Researcher: The target is a Bacteroidota protein containing a stress responsive A/B barrel domain.

Target sequence: MIKHIVFFRLLPGLREAGAADLLEEVSYQLGLLPALVPGILNFEICRNIAVDPKAADIVLVSEFTDTDALKAYQIHPAHLAFVEWNRNKCPKMAVADYEF

Starting nanobody, numbered sequentially along the chain: EVQLLESGGGEVQPGGSLRLSCAASGFTFSRSALSWYRQAPGKQREWVSVILPDGGTNYAESVKGRFTISRDNAKNTLYLQMSSLRAEDTAVYYCAKFDVYGLFGRMYWGQGTLVTVKP

Predicted starting complex, target first:
Amino acid sequence: MIKHIVFFRLLPGLREAGAADLLEEVSYQLGLLPALVPGILNFEICRNIAVDPKAADIVLVSEFTDTDALKAYQIHPAHLAFVEWNRNKCPKMAVADYEF
Amino acid sequence: EVQLLESGGGEVQPGGSLRLSCAASGFTFSRSALSWYRQAPGKQREWVSVILPDGGTNYAESVKGRFTISRDNAKNTLYLQMSSLRAEDTAVYYCAKFDVYGLFGRMYWGQGTLVTVKP
């Protein structure tokens, strides 16, 4: 199985008043994917509680059967629509994929 | 607290039919997307079907035309009508939902119900 971990961070200009509401909207939109994309075996959206200048705002932890299933998720139209909607809000800052 | 409880599994002959039910509580059922998954002996869990709050549905290719997902919002119950069953449909079937609360989201799983299609 593949663990797919993504760290998301708000763009610098968006970290002021209203940031919490925007992060909830991003979490909501990301959270639509398990119902829309086949092959997601587990999906967890977490708030990062670290206090660090490099800390992400949102952490996604997801699971897939294999690398082919992960690729199918990444190119799925619902995922691409989320990525496009999100790219000027809370883009990914880092990704980790590992076998387990 | 989210609770999901599957029932309706059992033994059936090839070509037969079963209806699975998932009793749900602890969330607003009518506003939730709900899914069926299955795990055959010695295999990884696979997605089977989803039903959205607006009634939209989708199915794994292996079950299209044979399985029908439905919901009864008055009874807080998810269904999977299975027909034209085959030996490869033998599995433990799970209902599941993804839930988002604020910034947190996770999958919730039932305990599963066993479907055995005799060879």
């Amino acid at each position: 199985m593949i663990k797919h971990i993504v760290f998301f961070r708000l763009l610098p200009g968006l970290r002021e008043a209203g940031a919490a509401d925007l992060l909830e909207e991003v979490s909501y939109q990301l959270g639509l994917l398990p119902a829309l994309v086949p092959g997601i075996l587990n999906f967890e959206i977490c708030r990062n509680i670290a206090v660090d200048p490099k800390a992400a705002d949102i952490v996604l932890v997801s699971e897939f059967t294999d690398t082919d299933a992960l690729k199918a998720y990444q190119i799925h139209p619902a995922h691409l629509a989320f990525v496009e909607w999100n790219r000027n809000k809370c883009p990914k800052m880092a990704v980790a994929d590992y076998e387990f | 607290e989210v609770q999901l409880l599957e029932s309706g599994g059992g033994e059936v002959q090839p070509g037969g039919s079963l209806r699975l039910s998932c009793a749900a509580s602890g969330f607003t059922f009518s506003r939730s997307a709900l899914s069926w998954y299955r795990q055959a002996p010695g295999k990884q869990r696979e997605w089977v079907s989803v039903i959205l709050p607006d009634g939209g549905t989708n199915y794994a290719e292996s079950v299209k035309g044979r399985f029908t997902i439905s919901r009864d919002n008055a009874k807080n119950t998810l269904y999977l009508q299975m027909s034209s069953l085959r030996a490869e449909d033998t599995a433990v079937y799970y209902c599941a939902k993804f839930d988002v609360y604020g910034l947190f989201g996770r999958m919730y799983w039932g305990q599963g119900t066993l479907v055995t299609v005799k060879p």

Modeller: None of these binders has been made or tested, so all structures and binding effects are predictions.

Researcher: The binder's G105, in CDR3, makes a backbone-to-backbone hydrogen bond with I45 in a target strand. What does G105V do?

Modeller: The mutant is a poorer predicted binder, with no reliable placement on the target. Where two backbones come this close, there may be little room for a side chain.

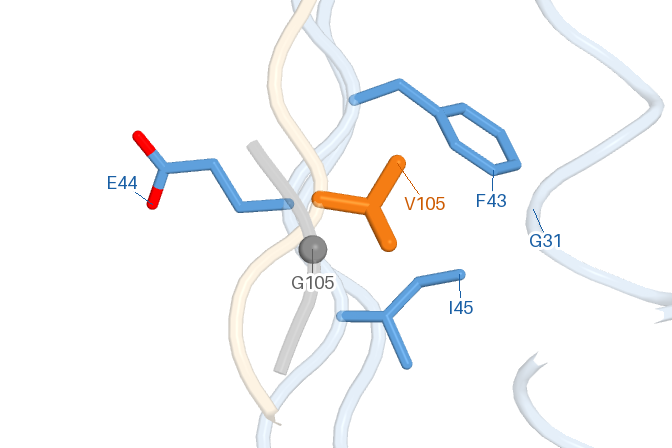
G105V near target G31, F43, E44 and I45, with the old side chain gray, the new one orange and target residues blue. The close-ups each come from a single predicted structure, whose polar contacts are dashed; the description keeps to bonds found in a majority of the models.

Researcher: Its neighbor R106 only grazes target F43. What about R106F?

Modeller: It is predicted to bind worse, and its position on the target is uncertain. The arginine's faint contact doesn't explain that.

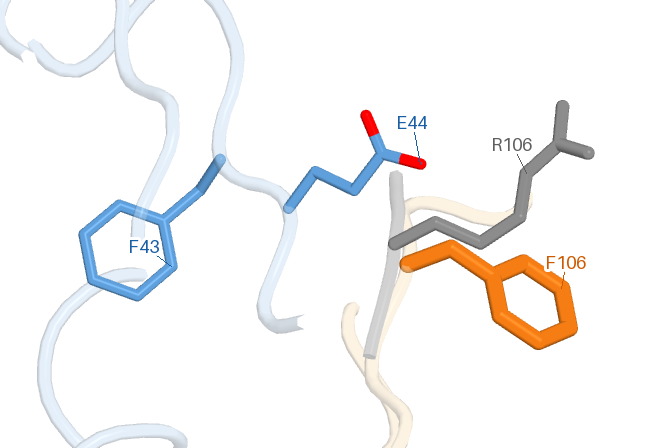
R106F beside target F43 and E44.

Researcher: In CDR3, F98 rests against target G31, P34, F43 and I45, F104 brushes E44 and I45, and G105 bonds to I45. How does F98V+F104H+G105K fare?

Modeller: This is a poorer predicted binder, without a well-defined complex. Shrinking F98 or crowding position 105 could be responsible, but the effects can't be separated.

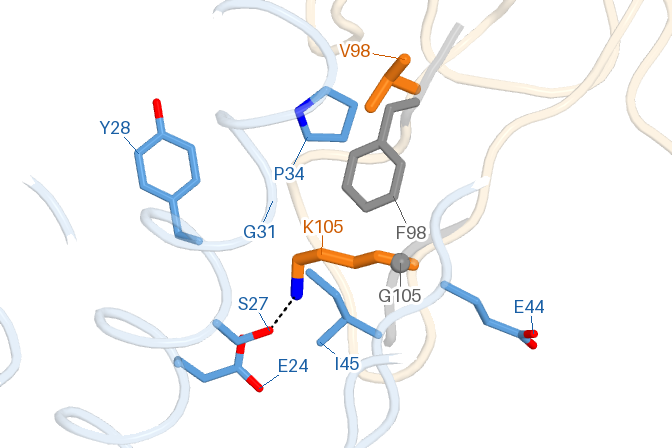
G105K and F98V with target E24, S27, Y28, G31, P34, E44 and I45.

Researcher: V100, also in CDR3, touches S27 on a target helix. And V100D?

Modeller: The mutant is predicted to bind worse, and no dependable arrangement emerges. Partly burying a charge probably costs more than it returns here.

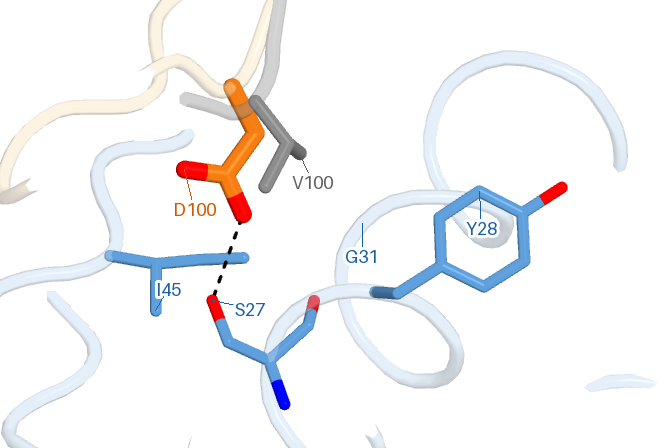
V100D near target S27, Y28, G31 and I45.

Researcher: CDR3's L103 lies against the target's helical L23 and E24 and strand residue R47. What happens with L103Y?

Modeller: It is predicted to bind about as well, so the starting design stays. Tyrosine keeps the same partners, suggesting the site tolerates a ring. Elsewhere, binder F104 gains contact with target C46, while binder L52 loses target L36.

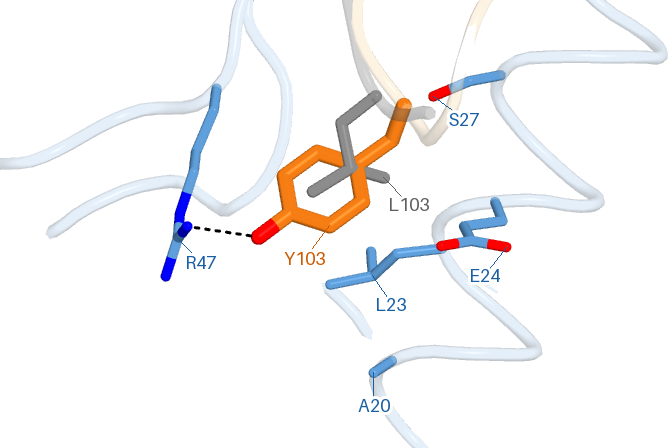
L103Y among target A20, L23, E24, S27 and R47.

Researcher: L52, in CDR2, touches the target's helical A35 and L36. What if it changes along with the two CDR3 packing residues, in L52D+F98M+L103F?

Modeller: That gives a poorer predicted binder with no clear binding mode. A charge beside nonpolar side chains and the loss of the F98 ring are both plausible causes.

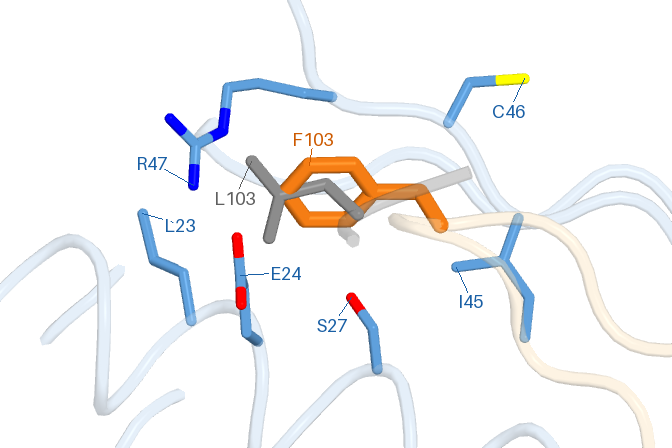
L103F with target L23, E24, S27, I45, C46 and R47.

Researcher: CDR3's G102 skims target E24 and S27, with V100 also at S27 and F98 between helix and strand. What about F98P+V100W+G102E?

Modeller: It is predicted to bind worse and can't be placed reliably. Adding proline and removing glycine may reshape the loop, though no single mutation can be blamed.

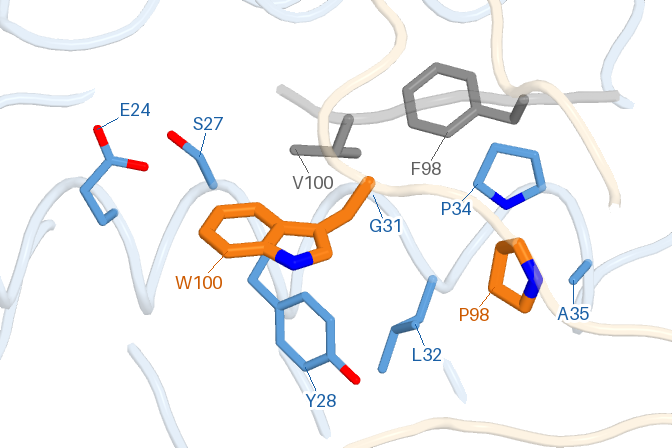
V100W and F98P near target E24, S27, Y28, G31, L32, P34 and A35.

Researcher: And F98Q alone, replacing the ring that meets target G31, P34, F43 and I45?

Modeller: The mutant is a poorer predicted binder, with an uncertain pose. That patch is nonpolar, and an amide probably covers it less well than a flat hydrophobic ring.

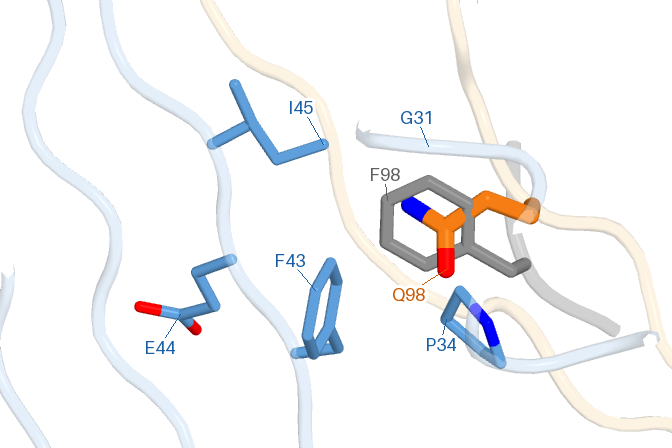
F98Q with target G31, P34, F43, E44 and I45.

Researcher: V50, in CDR2, touches target A35, while G102 and L103 both lie by target E24. How does V50L+G102N+L103D do?

Modeller: It is predicted to bind worse, with no settled placement. Aspartate may suit neither the target's greasy L23 nor its acidic E24, but the other mutations could contribute.

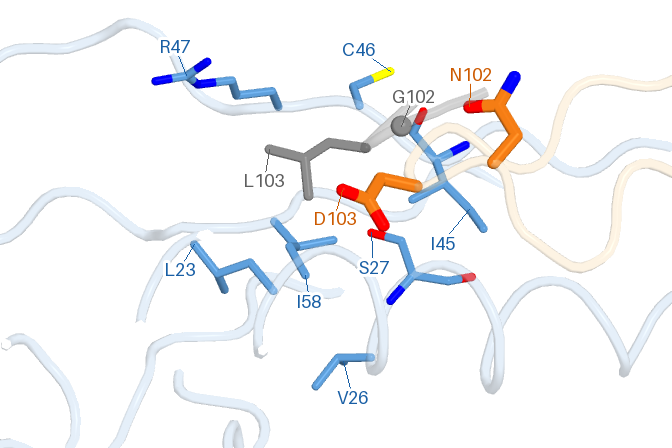
L103D and G102N laid onto the earlier design's pose, with target L23, V26, S27, I45, C46, R47 and I58.

Researcher: V50I+L103K+G105Y alters the contacts with target A35, with L23, E24 and R47, and with the I45 backbone. What is the result?

Modeller: The mutant is a poorer predicted binder and lacks a trustworthy pose. Losing G105 might be enough, given G105V, although this combination doesn't isolate it.

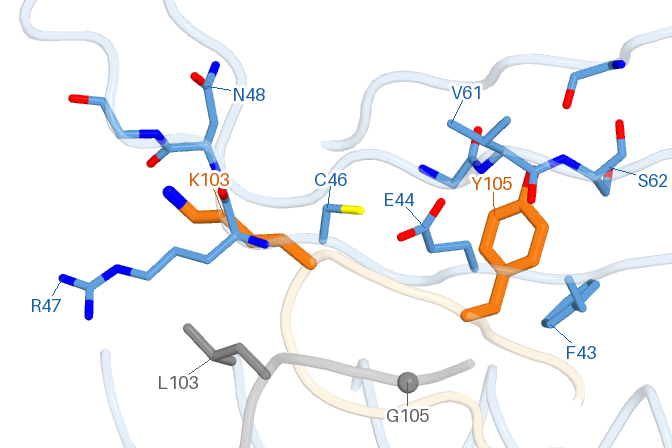
L103K and G105Y laid onto the earlier design's pose, with target residues including F43, E44, C46 and R47.

Researcher: F104 makes only light contact with target E44 and I45. What does F104S do?

Modeller: It is predicted to bind better and becomes the best design so far. Serine lightly touches target I45, C46 and R47, and the backbone of binder L103 gains a hydrogen bond to target S27. Removing an underused ring may let the loop settle more comfortably.

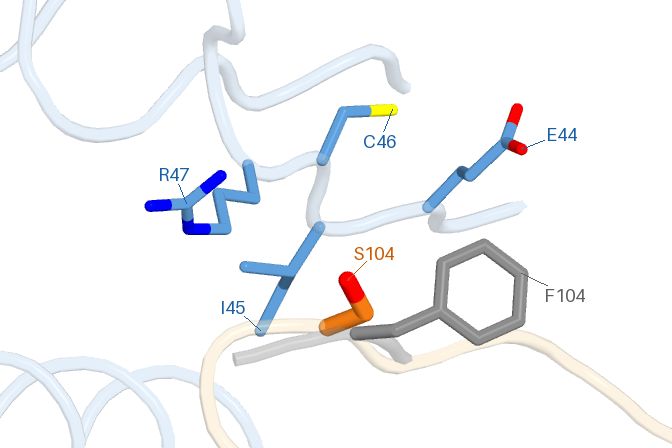
F104S beside target E44, I45, C46 and R47.

Researcher: With S104 carried forward, what about L52F, at the contact with target A35 and L36?

Modeller: That is a poorer predicted binder than the best design so far. Phenylalanine meets the same residues, so the contacts don't explain the drop.

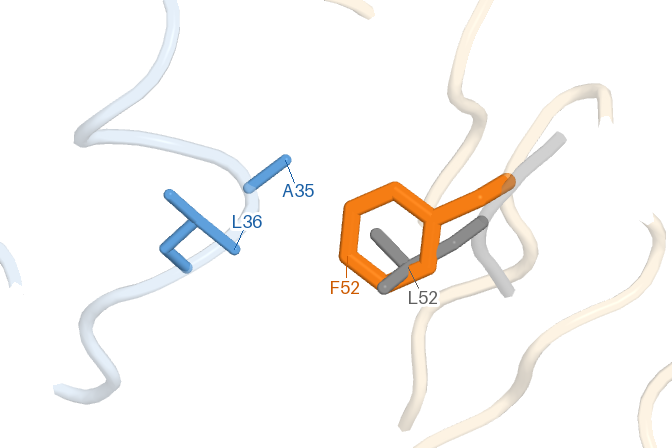
L52F beside target A35 and L36.

Researcher: And V50M, where valine rests on target A35?

Modeller: The mutant is predicted to bind worse. Methionine still reaches A35, but binder M107 loses its contact with target F43. The longer side chain may nudge the binder out of its fit elsewhere.

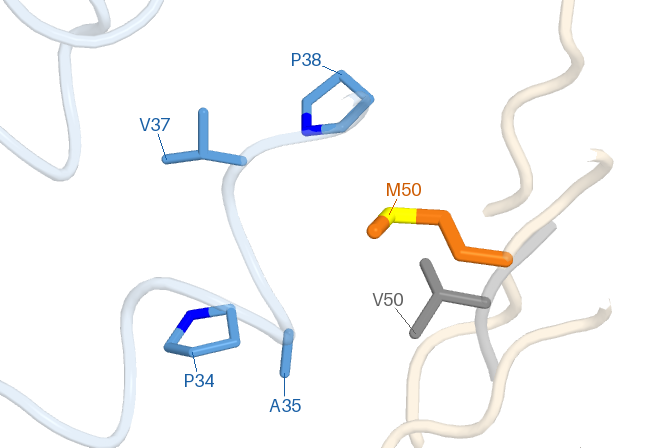
V50M near target P34, A35, V37 and P38.

Researcher: L103 now has its backbone bond to target S27, besides touching L23, E24 and R47. What comes of L103I?

Modeller: It is a far better predicted binder, and I103 joins S104 in the best design so far. Isoleucine keeps those interactions and also reaches I58 in a target strand. The two side chains are the same size, so the gain probably comes from shape, with branching nearer the backbone filling the space between helix and sheet.

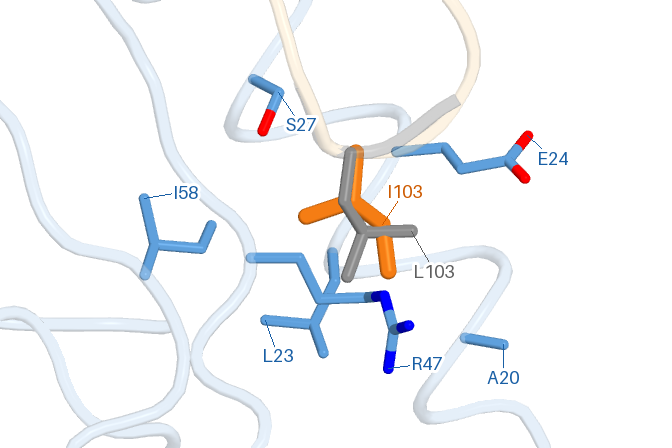
L103I among target A20, L23, E24, S27, R47 and I58.

Researcher: On that background, F98 still covers target G31, P34, F43 and I45. How about F98I?

Modeller: The mutant is predicted to bind far worse, with no convincing complex. Isoleucine is hydrophobic too, so the patch seems to need the ring's reach or flatness as well.

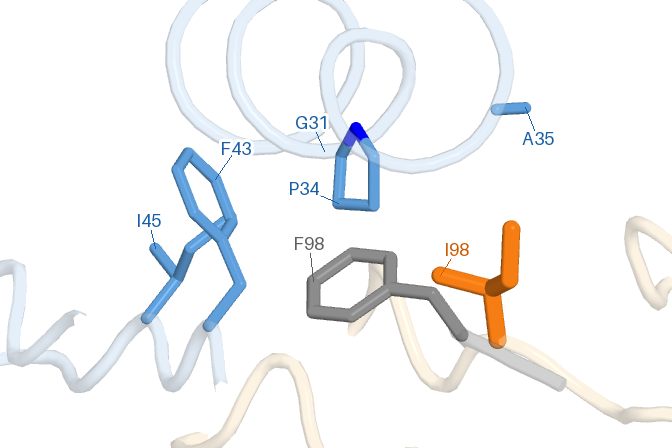
F98I with target G31, P34, A35, F43 and I45.

Researcher: What does G105N do at the backbone pairing with target I45?

Modeller: It makes a far poorer predicted binder, whose placement is unclear. Polar asparagine and nonpolar valine both do badly, which suggests a need for glycine's small size or backbone freedom.

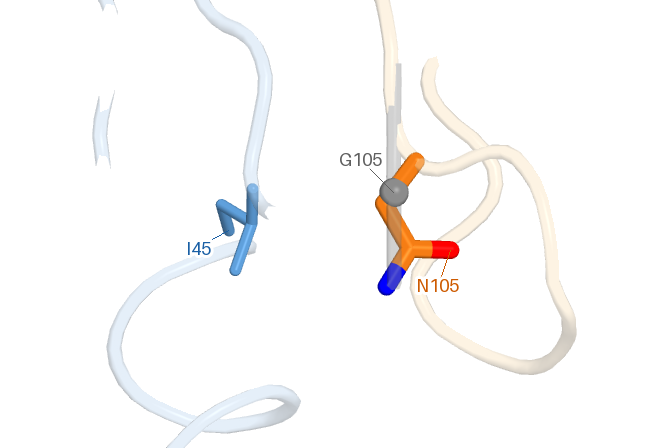
G105N beside target I45.

Researcher: V100 now touches target S27 and Y28, while its CDR3 neighbors D99 and Y101 have no lasting target contact. What about D99F+V100L+Y101V?

Modeller: This mutant is predicted to bind better, and all three mutations enter the best design so far. L100 keeps both partners, and F99 and V101 still make no steady contact. Binder S104 gains a hydrogen bond to the target's R47 backbone, and binder L52 and R106 pick up target L36 and E44, respectively. The loop may be better seated, but no one mutation can take the credit.

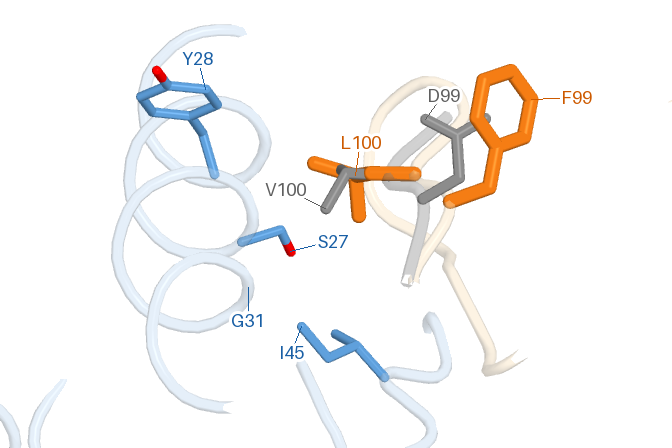
V100L and D99F with target S27, Y28, G31 and I45.

Researcher: V50 meets target A35, L52 meets A35 and L36, and L100 meets S27 and Y28. How does V50I+L52W+L100V compare?

Modeller: It is a far poorer predicted binder. I50 and W52 both touch target A35, and W52 hydrogen-bonds to its backbone but gives up L36, while V100 loses target Y28. Binder A33 and W47 gain target A35 and G39, respectively. However, CDR3 loses the S104 bond to target R47, the R106 contact with E44 and the M107 backbone bond to F43. Extra bulk in CDR2 may tip CDR3 off the strand, though shortening residue 100 could also matter.

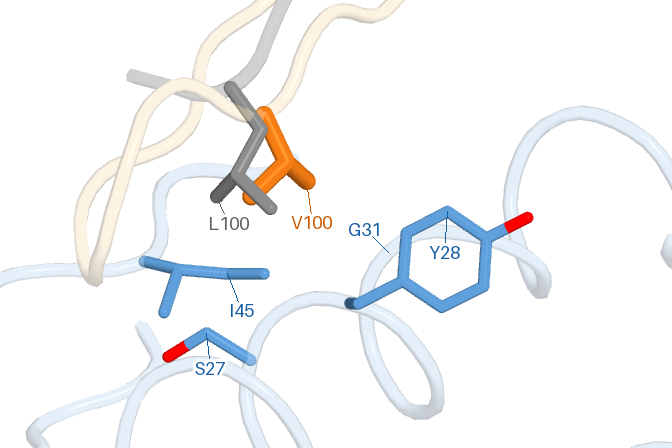
L100V near target S27, Y28, G31 and I45.

Researcher: The binder's N58, in CDR2, just brushes target P38, L100 lies on target S27 and Y28, and R106 leans on target E44. What about N58H+L100I+R106K?

Modeller: The mutant is predicted to bind far worse. H58 has no steady contact, K106 keeps target E44, and I100 keeps target S27 but loses Y28. That loss may contribute, although its effect isn't isolated.

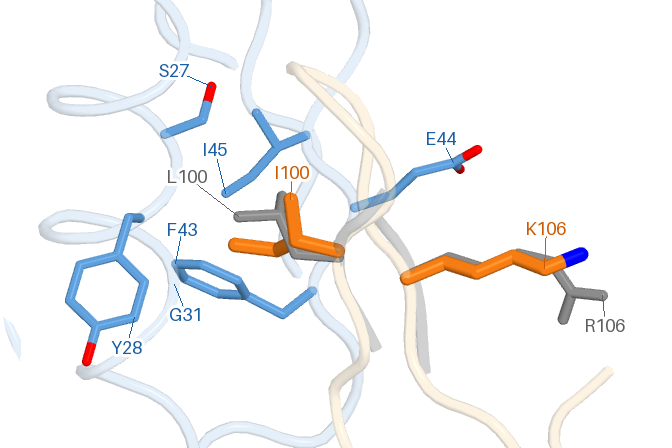
L100I and R106K with target S27, Y28, G31, F43, E44 and I45.

Researcher: Which design is best overall?

Modeller: It is the one carrying D99F+V100L+Y101V+L103I+F104S, a far better predicted binder than the start, with a confidently modelled interface.

Final sequence: EVQLLESGGGEVQPGGSLRLSCAASGFTFSRSALSWYRQAPGKQREWVSVILPDGGTNYAESVKGRFTISRDNAKNTLYLQMSSLRAEDTAVYYCAKFFLVGISGRMYWGQGTLVTVKP

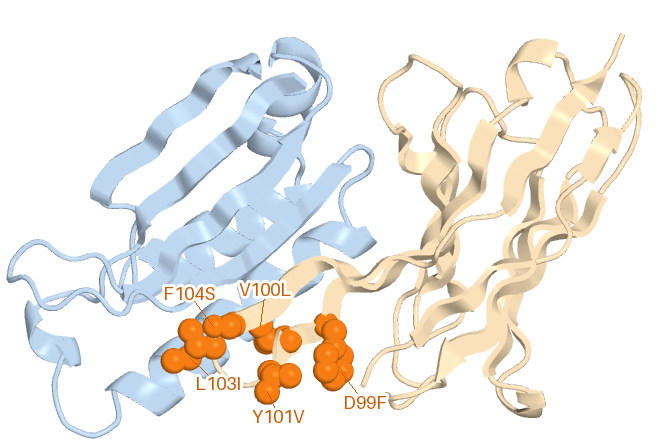
The whole final complex, with the target pale blue, the binder pale orange and side chains that differ from the start as orange spheres.

Researcher: What does this target want from a binder?

Modeller: The predictions favor a CDR3 that hydrogen-bonds along a target strand while fitting hydrophobic side chains against the adjacent helix. Binder S104, G105 and M107 bond to the backbones of target R47, I45 and F43, respectively, with R106 lying against target E44. Serine is preferred to phenylalanine at 104, and glycine to everything tried at 105.

Among the hydrophobic positions, shape appears to matter. The predictions favor phenylalanine at 98 and isoleucine at 103, where it reaches target I58. Leucine at 100 covers target S27 and Y28, though its support comes only from combined mutations. In CDR2, the modestly sized V50 and L52 suit the surface at target A35 and L36. The framework, never varied here, adds hydrogen bonds from Y37 and R45 to the backbones of target I40 and L41, with Q44 on target M1 and W47 on target P38.

The predictions argue against replacing F98 or G105, putting aspartate at 100 or phenylalanine at 106, and adding bulk at 50 or 52.